The target is the aryl-sulfate sulfotransferase of Ferrovibrio, possibly a single domain of it.

Target sequence: MPTTVKKRSVVVGGHRTSISLEQAFWEALQLMAATEDKTINQMVSDIDAARSGNLSSAIRVWILDRAKEGLLQSTGTAARADLPAGKQEQ

Starting nanobody, numbered sequentially along the chain: QVQLVESGGGSVQAGGSLRLSCAASGVTVSETPMGWFRQAPGKQREFVAAILVVGDSTYYADSVKGRFTITRDNAKNTMYLQMDSLKPEDTAVYYCNAGGGDDDPDNKGYWGQGTQVTVSS

Computed backbone of the complex, before any changes:
């Protein structure tokens, strides 16, 4: 089921740890990592460095923030910088 | 070994069409998020289209929405990008991408070597 949480192993700060994400969030993370030319470990480490609270929750919130910025409609930082339209038809 | 091989690039006049193919081995297209990215000379690589596993959801960059269609053929283990109404600004090297496996979060996913698309006015 697309809402089933799956536990996956990542490396953060040189330590193996687990994150628990639904498949849709995992795929979004993969797409965003590809867009930024990063590994999953690099993406998760960046999110971990900026987080407060649970890592899996921080990842979901980070993905939600990107979706609210309209990040998924185009590539990269330049599209975000030009984002007056990302909120216009909500 | 994962291998992605793009084909179908070439030169076309504005308004024309091309169909890109990405033949995959070592990864199952129906079980892996797949995408197309492009890079024009002197520019950063940009997202074009993706097809995800959950719900076969498709996503497009605004610049190509309505003109490009991403599909996959599970029997041939191949992803396609149908590009219609091509514009000179679509000129770029197009790259196929596949997400990495759950057990290798240290790789950057898998990438093909690219195929050139040139659109002349």
């Amino acid at each position: 089921m697309p809402t089933t949480v799956k536990k996956r192993s990542v490396v953060v700060g040189g330590h193996r740890t687990s994150i628990s994400l639904e498949q849709a969030f995992w795929e979004a993370l993969q797409l965003m990592a590809a867009t930024e030319d990063k590994t999953i470990n690099q993406m998760v480490s960046d999110i971990d460095a900026a987080r407060s609270g649970n890592l899996s929750s921080a990842i979901r919130v980070w993905i939600l923030d990107r979706a609210k910025e309209g990040l998924l409609q185009s590539t990269g930082t330049a599209a975000r910088a030009d984002l007056p339209a990302g909120k216009q038809e909500q | 070994q994962v291998q992605l091989v793009e084909s179908g690039g070439g030169s076309v006049q504005a308004g024309g069409s091309l169909r890109l193919s990405c033949a995959a081995s070592g990864v199952t297209v129906s079980e892996t998020p797949m995408g197309w990215f492009r890079q024009a000379p002197g520019k950063q690589r940009e997202f074009v289209a993706a097809i995800l596993v959950v719900g076969d959801s498709t996503y497009y960059a605004d610049s190509v929405k309505g003109r490009f269609t991403i599909t996959r053929d599970n029997a041939k283990n191949t992803m396609y990008l149908q590009m219609d109404s091509l514009k000179p600004e679509d000129t770029a090297v197009y790259y196929c991408n596949a997400g990495g496996g759950d057990d290798d979060p240290d790789n950057k996913g898998y990438w093909g070597q690219g195929t050139q698309v040139t659109v002349s006015s």

All structures and binding outcomes here are computed predictions, not measurements.

Round 1 tests V54I in CDR2 of the starting design, which serves as the reference. The binder's Val54 packs against the target's Pro2, Gln23, Ala24 and Glu27, and its backbone hydrogen-bonds to Glu27. The variant is level by the score, so the reference stands. Ile54 keeps the hydrogen bond but packs only against Pro2 and Gln23, and its extra carbon seems to add nothing.

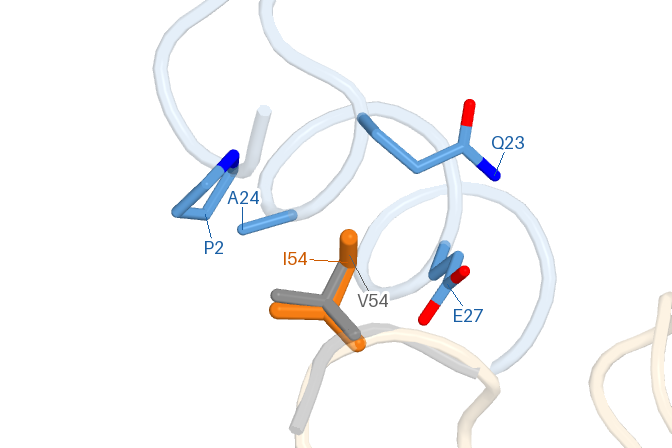
V54I near the target's Pro2, Gln23, Ala24 and Glu27, with the old side chain gray, the new one orange and target residues blue. In every panel, a dashed line is a polar contact in that particular model; the text counts only contacts that most of the models share.

Round 2 makes D106N in CDR3, where Asp106 hydrogen-bonds to the target's Asn41. The score is about the same, and Asp106 stays. The pose shifts, but Asn106 makes the same bond, suggesting that polarity matters more here than charge.

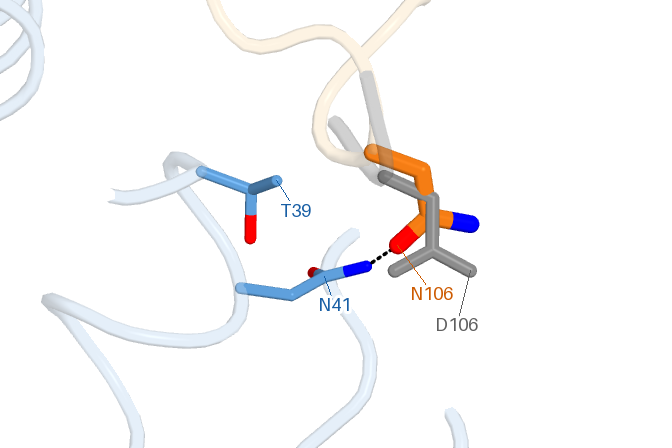
D106N beside the target's Thr39 and Asn41.

Round 3 tries V53E in CDR2. Val53 packs against the target's helical Glu27 and hydrogen-bonds to it through the backbone. By the score, the variant is inferior and is dropped. It has no reliable pose, but placing one carboxylate beside another probably causes repulsion.

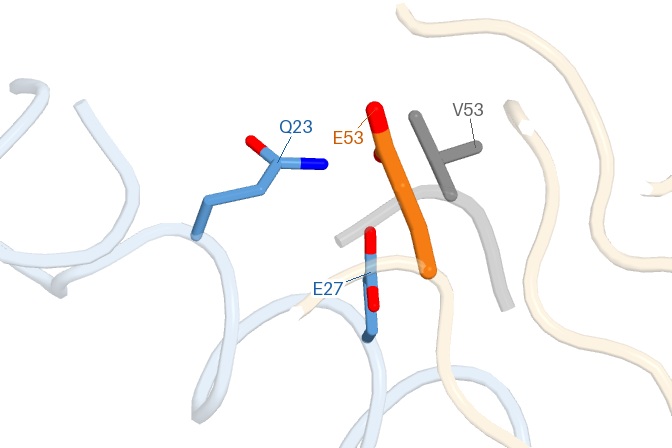
V53E with the target's Gln23 and Glu27.

In round 4, L52T replaces a CDR2 leucine that also packs against the target's Glu27. The two designs are comparable by the score, and the reference holds. In a shifted pose, Thr52 only grazes Glu27, which suggests that the leucine's contact contributes little.

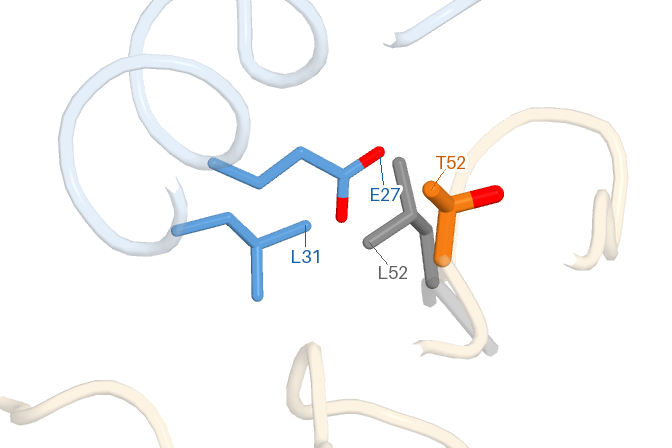
L52T near the target's Glu27 and Leu31.

Round 5 brings K108H to CDR3, where Lys108 lies against the target's Asp37, Lys38 and Thr39 loop. The result is a tie by the score, and the mutation is not kept. His108 packs only against Thr39, while the binder moves and its Tyr59 meets the target's Leu72. The gain may offset the losses.

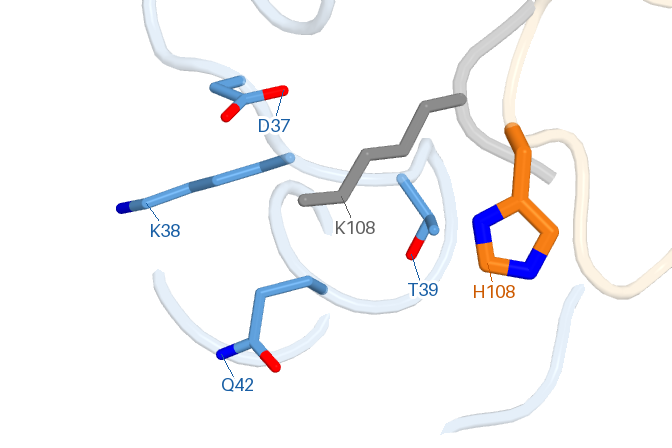
K108H with the target's Asp37, Lys38, Thr39 and Gln42.

Round 6 tests G99D, at a CDR3 glycine that just brushes the target's Gln30. This variant is inferior by the score, so Gly99 remains. No trustworthy pose emerges. The loop may need glycine's flexibility or small size here.

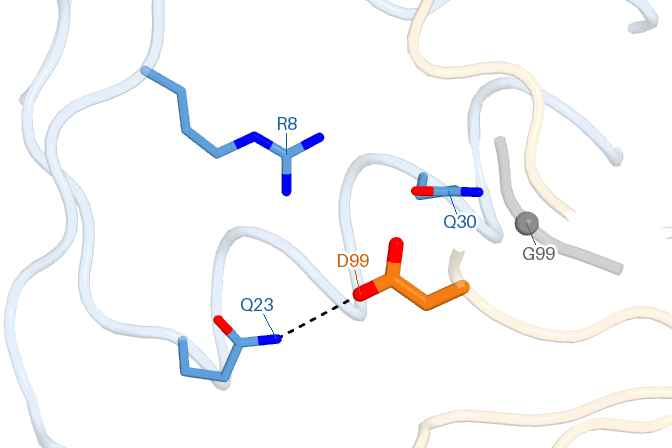
G99D with the target's Arg8, Gln23 and Gln30.

Round 7 makes K108F, again replacing the lysine that rests on the target's Asp37, Lys38 and Thr39. The score is essentially unchanged, as is the reference. Phe108 covers the same residues in a shifted pose, so a ring apparently can stand in for lysine in this design, though without benefit.

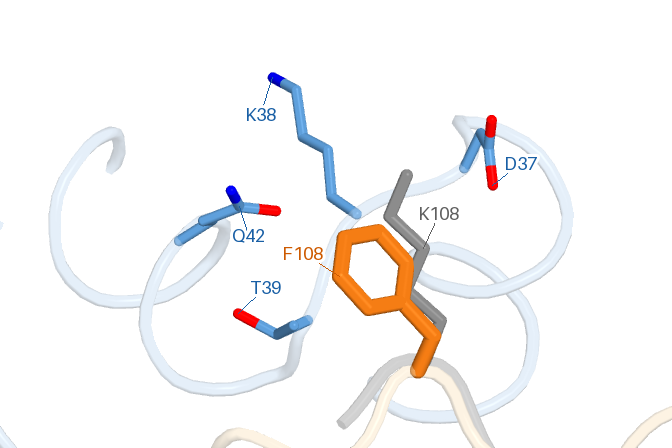
K108F with the target's Asp37, Lys38, Thr39 and Gln42.

Round 8 tries L52F, at the leucine whose only packing partner is the target's Glu27. The variant is superior by the score and becomes the reference. Phe52 spans Glu27, Ala28 and Leu31, and as the pose adjusts, the binder's Asp62 gains a hydrogen bond to the target's Gln73. The broad ring probably covers a nonpolar stretch of helix that leucine cannot reach.

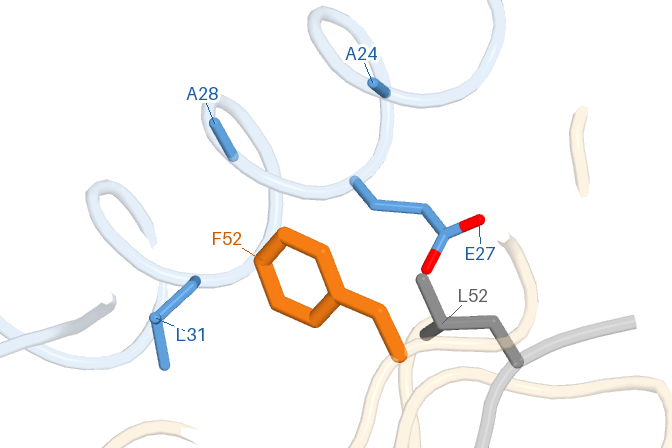
L52F with the target's Ala24, Glu27, Ala28 and Leu31.

In round 9, F52A removes the ring lying on the target's Glu27, Ala28 and Leu31. The score marks it as inferior, and Phe52 is retained. Ala52 hardly reaches Glu27, the pose moves, and the binder's Lys108 loses the packing and salt bridge it has with the target's Asp37 in the reference. A methyl group seems too small for this patch.

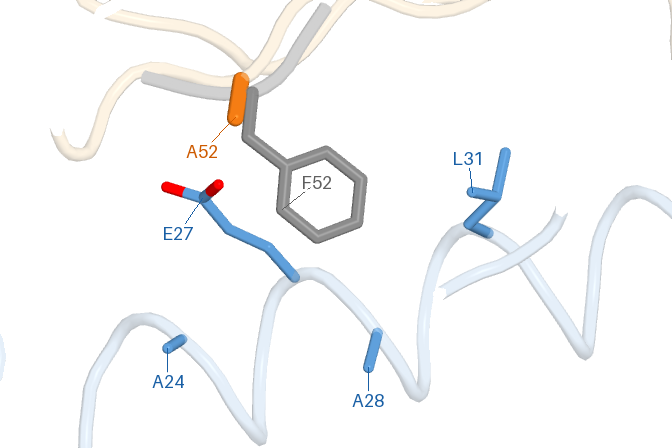
F52A with the target's Ala24, Glu27, Ala28 and Leu31.

Round 10 introduces N107R in CDR3, where Asn107 lightly touches the target's Thr39 and Ile40. Superior by the score, it joins L52F in the reference. Arg107 itself only skims Thr39. The pose shifts and the binder's Asp106 now packs against Asn41, but its Arg45 loses a hydrogen bond to the Ala34 backbone and a salt bridge with Asp37, and Asp62 loses its bond to Gln73. These contacts do not explain the gain.

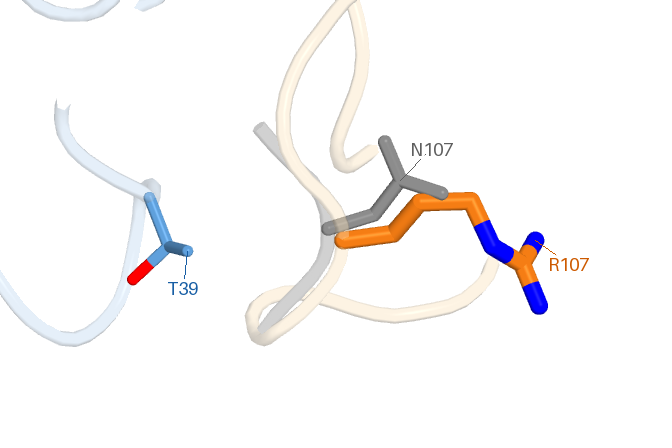
N107R beside the target's Thr39.

Round 11 tests F52E, exchanging the ring on the target's Glu27, Ala28 and Leu31 for an acid. The variant is far inferior by the score and is discarded. Its placement is uncertain, but a negative charge likely suits neither the nonpolar patch nor the neighboring Glu27.

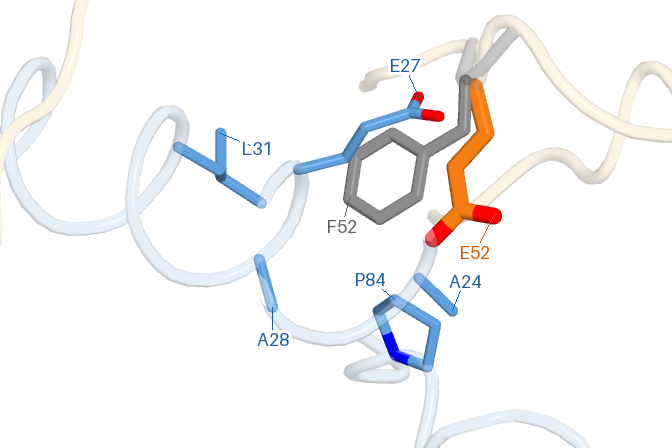
F52E laid onto the earlier design's pose, with the target's Ala24, Glu27, Ala28, Leu31 and Pro84.

Round 12 makes G99Y, at the glycine in marginal contact with the target's Gln30. By the score it is inferior, and the reference is unchanged. Tyr99 packs against Gln30 and Ala34 and hydrogen-bonds to the Gln30 backbone. In the altered pose, the binder's Val54 packs against Glu27 and its Asp103 forms salt bridges with the target's Lys6 and Arg8. However, the hydrogen bonds from Gly100 to Gln30 and from Asp102 to Trp26 disappear, as does Asp106's packing on Asn41. A side chain here may displace CDR3, costing more than the new contacts return.

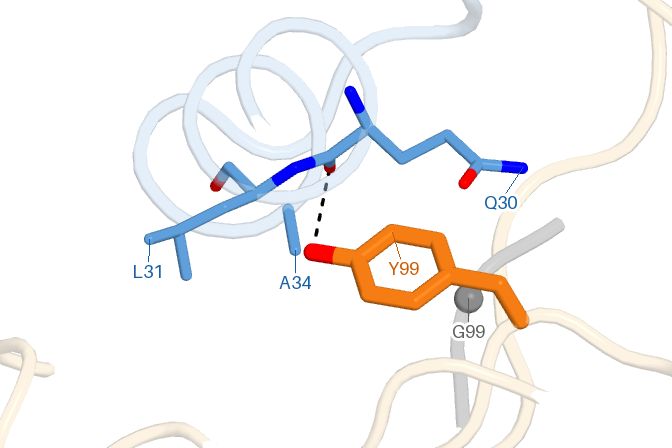
G99Y with the target's Gln30, Leu31 and Ala34.

Round 13 tries F52N, putting a small amide in place of the ring over the target's Glu27, Ala28 and Leu31. It proves far inferior by the score, so Phe52 stays. No dependable pose is found. Since asparagine is neutral, charge alone cannot account for the losses at this position, and missing nonpolar coverage probably matters too.

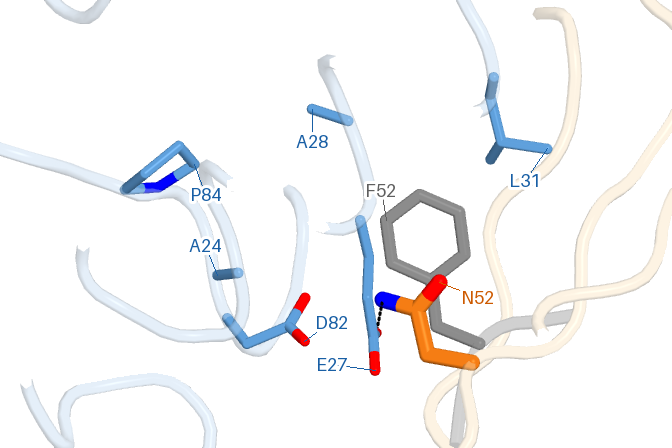
F52N with the target's Ala24, Glu27, Ala28, Leu31, Asp82 and Pro84.

In round 14, F52L restores the original leucine where Phe52 meets the target's Glu27, Ala28 and Leu31. The reversion is inferior by the score and is set aside. Leu52 again packs only against Glu27, which Val54 also picks up as the pose moves. The ring's reach to Ala28 and Leu31 appears to matter with Arg107 present as well.

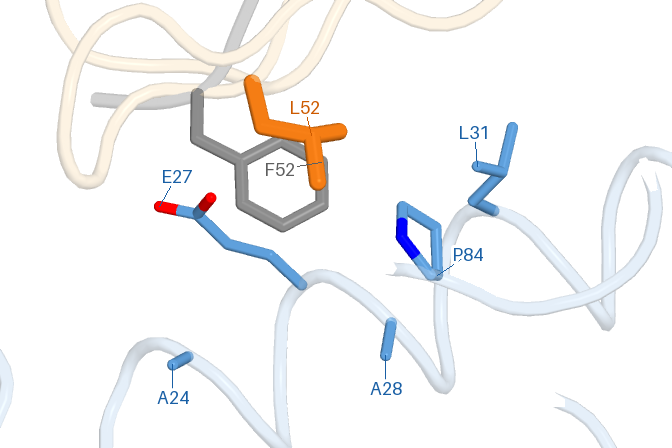
F52L with the target's Ala24, Glu27, Ala28, Leu31 and Pro84.

Round 15 tests D106V. In the reference, Asp106 both hydrogen-bonds to and packs against the target's Asn41. The score places the variant as inferior, and Asp106 is kept. Val106 makes only glancing contact with Thr39 and Asn41. The shifted binder gains salt bridges from Arg45 to Asp37 and from Asp102 to Lys6, plus Asp102 packing on Arg8. The likely cost is the bond to Asn41, which aspartate and asparagine can make but valine's side chain cannot.

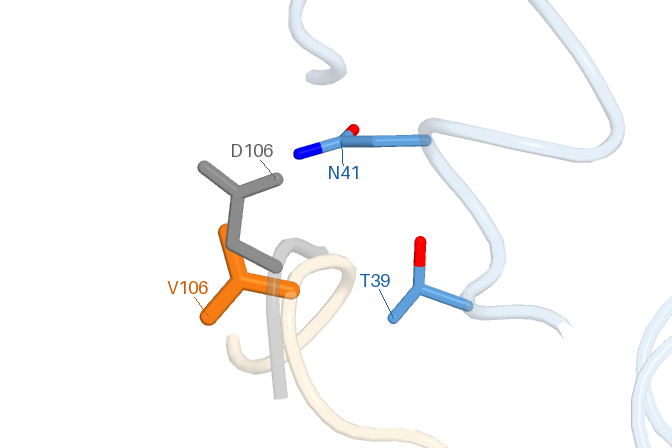
D106V beside the target's Thr39 and Asn41.

Round 16 makes P105T in CDR3. Pro105 packs against the target's Val10, Ile40 and Asn41, and forms backbone-to-backbone hydrogen bonds with the latter two. This variant is superior by the score and takes over as the reference. Thr105 keeps those bonds, packs against Trp26 and Ile40, and adds backbone and side-chain hydrogen bonding to Asn41. With the pose shifted, the binder's Arg45 regains its links to Ala34 and Asp37 and Asp102 pairs with Lys6, while Asp106 stops packing on Asn41 and Lys108 on Thr39. Threonine offers a hydroxyl and a backbone NH, both absent from proline, which plausibly suit the polar Asn41.

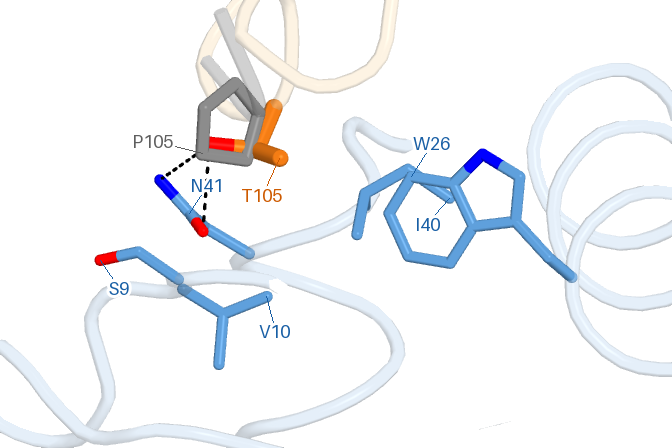
P105T with the target's Ser9, Val10, Trp26, Ile40 and Asn41.

Round 17 tries K108Y. Lys108 now packs against the target's Asp37 and Lys38, with both a salt bridge to Asp37 and a hydrogen bond to its backbone. The variant is inferior by the score and is not adopted. Tyr108 packs against Asp37, Lys38 and Thr39 but makes neither polar link. Histidine and phenylalanine were tolerated before lysine had those links, so its value probably depends on the pose.

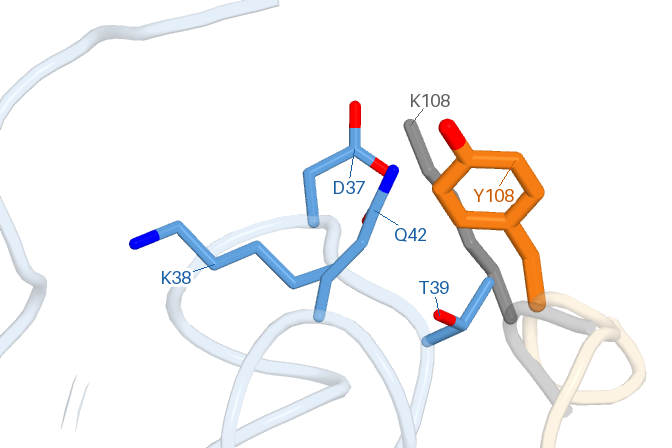
K108Y with the target's Asp37, Lys38, Thr39 and Gln42.

The best design carries L52F, P105T and N107R. It is far superior to the starting nanobody by the score, and its predicted interface is moderately confident.

Final sequence: QVQLVESGGGSVQAGGSLRLSCAASGVTVSETPMGWFRQAPGKQREFVAAIFVVGDSTYYADSVKGRFTITRDNAKNTMYLQMDSLKPEDTAVYYCNAGGGDDDTDRKGYWGQGTQVTVSS

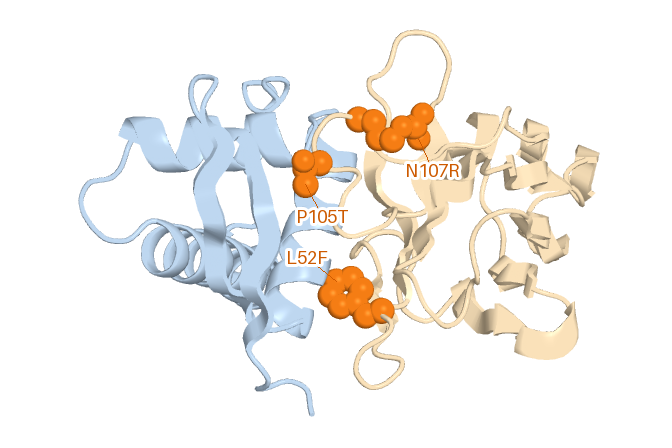
The whole final complex, with the target pale blue, the binder pale orange and side chains that differ from the start as orange spheres.

The predictions favor a binder that covers the target's helix from Glu27 to Thr35 with largely nonpolar side chains. At binder position 52 they favor a large aromatic ring reaching Ala28 and Leu31, with Val53 and a valine or isoleucine at 54 alongside, both hydrogen-bonding to Glu27 through the backbone. The binder's Pro33, Phe37, Phe47, Ala50 and Trp111 complete this surface in the model, though none is varied.

In CDR3, the predictions favor polar partners: threonine at 105 and aspartate or asparagine at 106 near the target's Asn41, and lysine at 108, which joins framework Arg45 in pairing with Asp37. Arginine is favored at 107 for unclear reasons. The untested Gly100 bonds to the target's Gln30, and the likewise untested Asp102 to Lys6, Arg8 and Trp26. The predictions argue against acids at 52 or 53 beside Glu27, against giving up the ring at 52, especially for glutamate or asparagine, and against aspartate or tyrosine in place of Gly99. They also disfavor trading a polar link for nonpolar or aromatic bulk, as with valine at 106 or tyrosine at 108.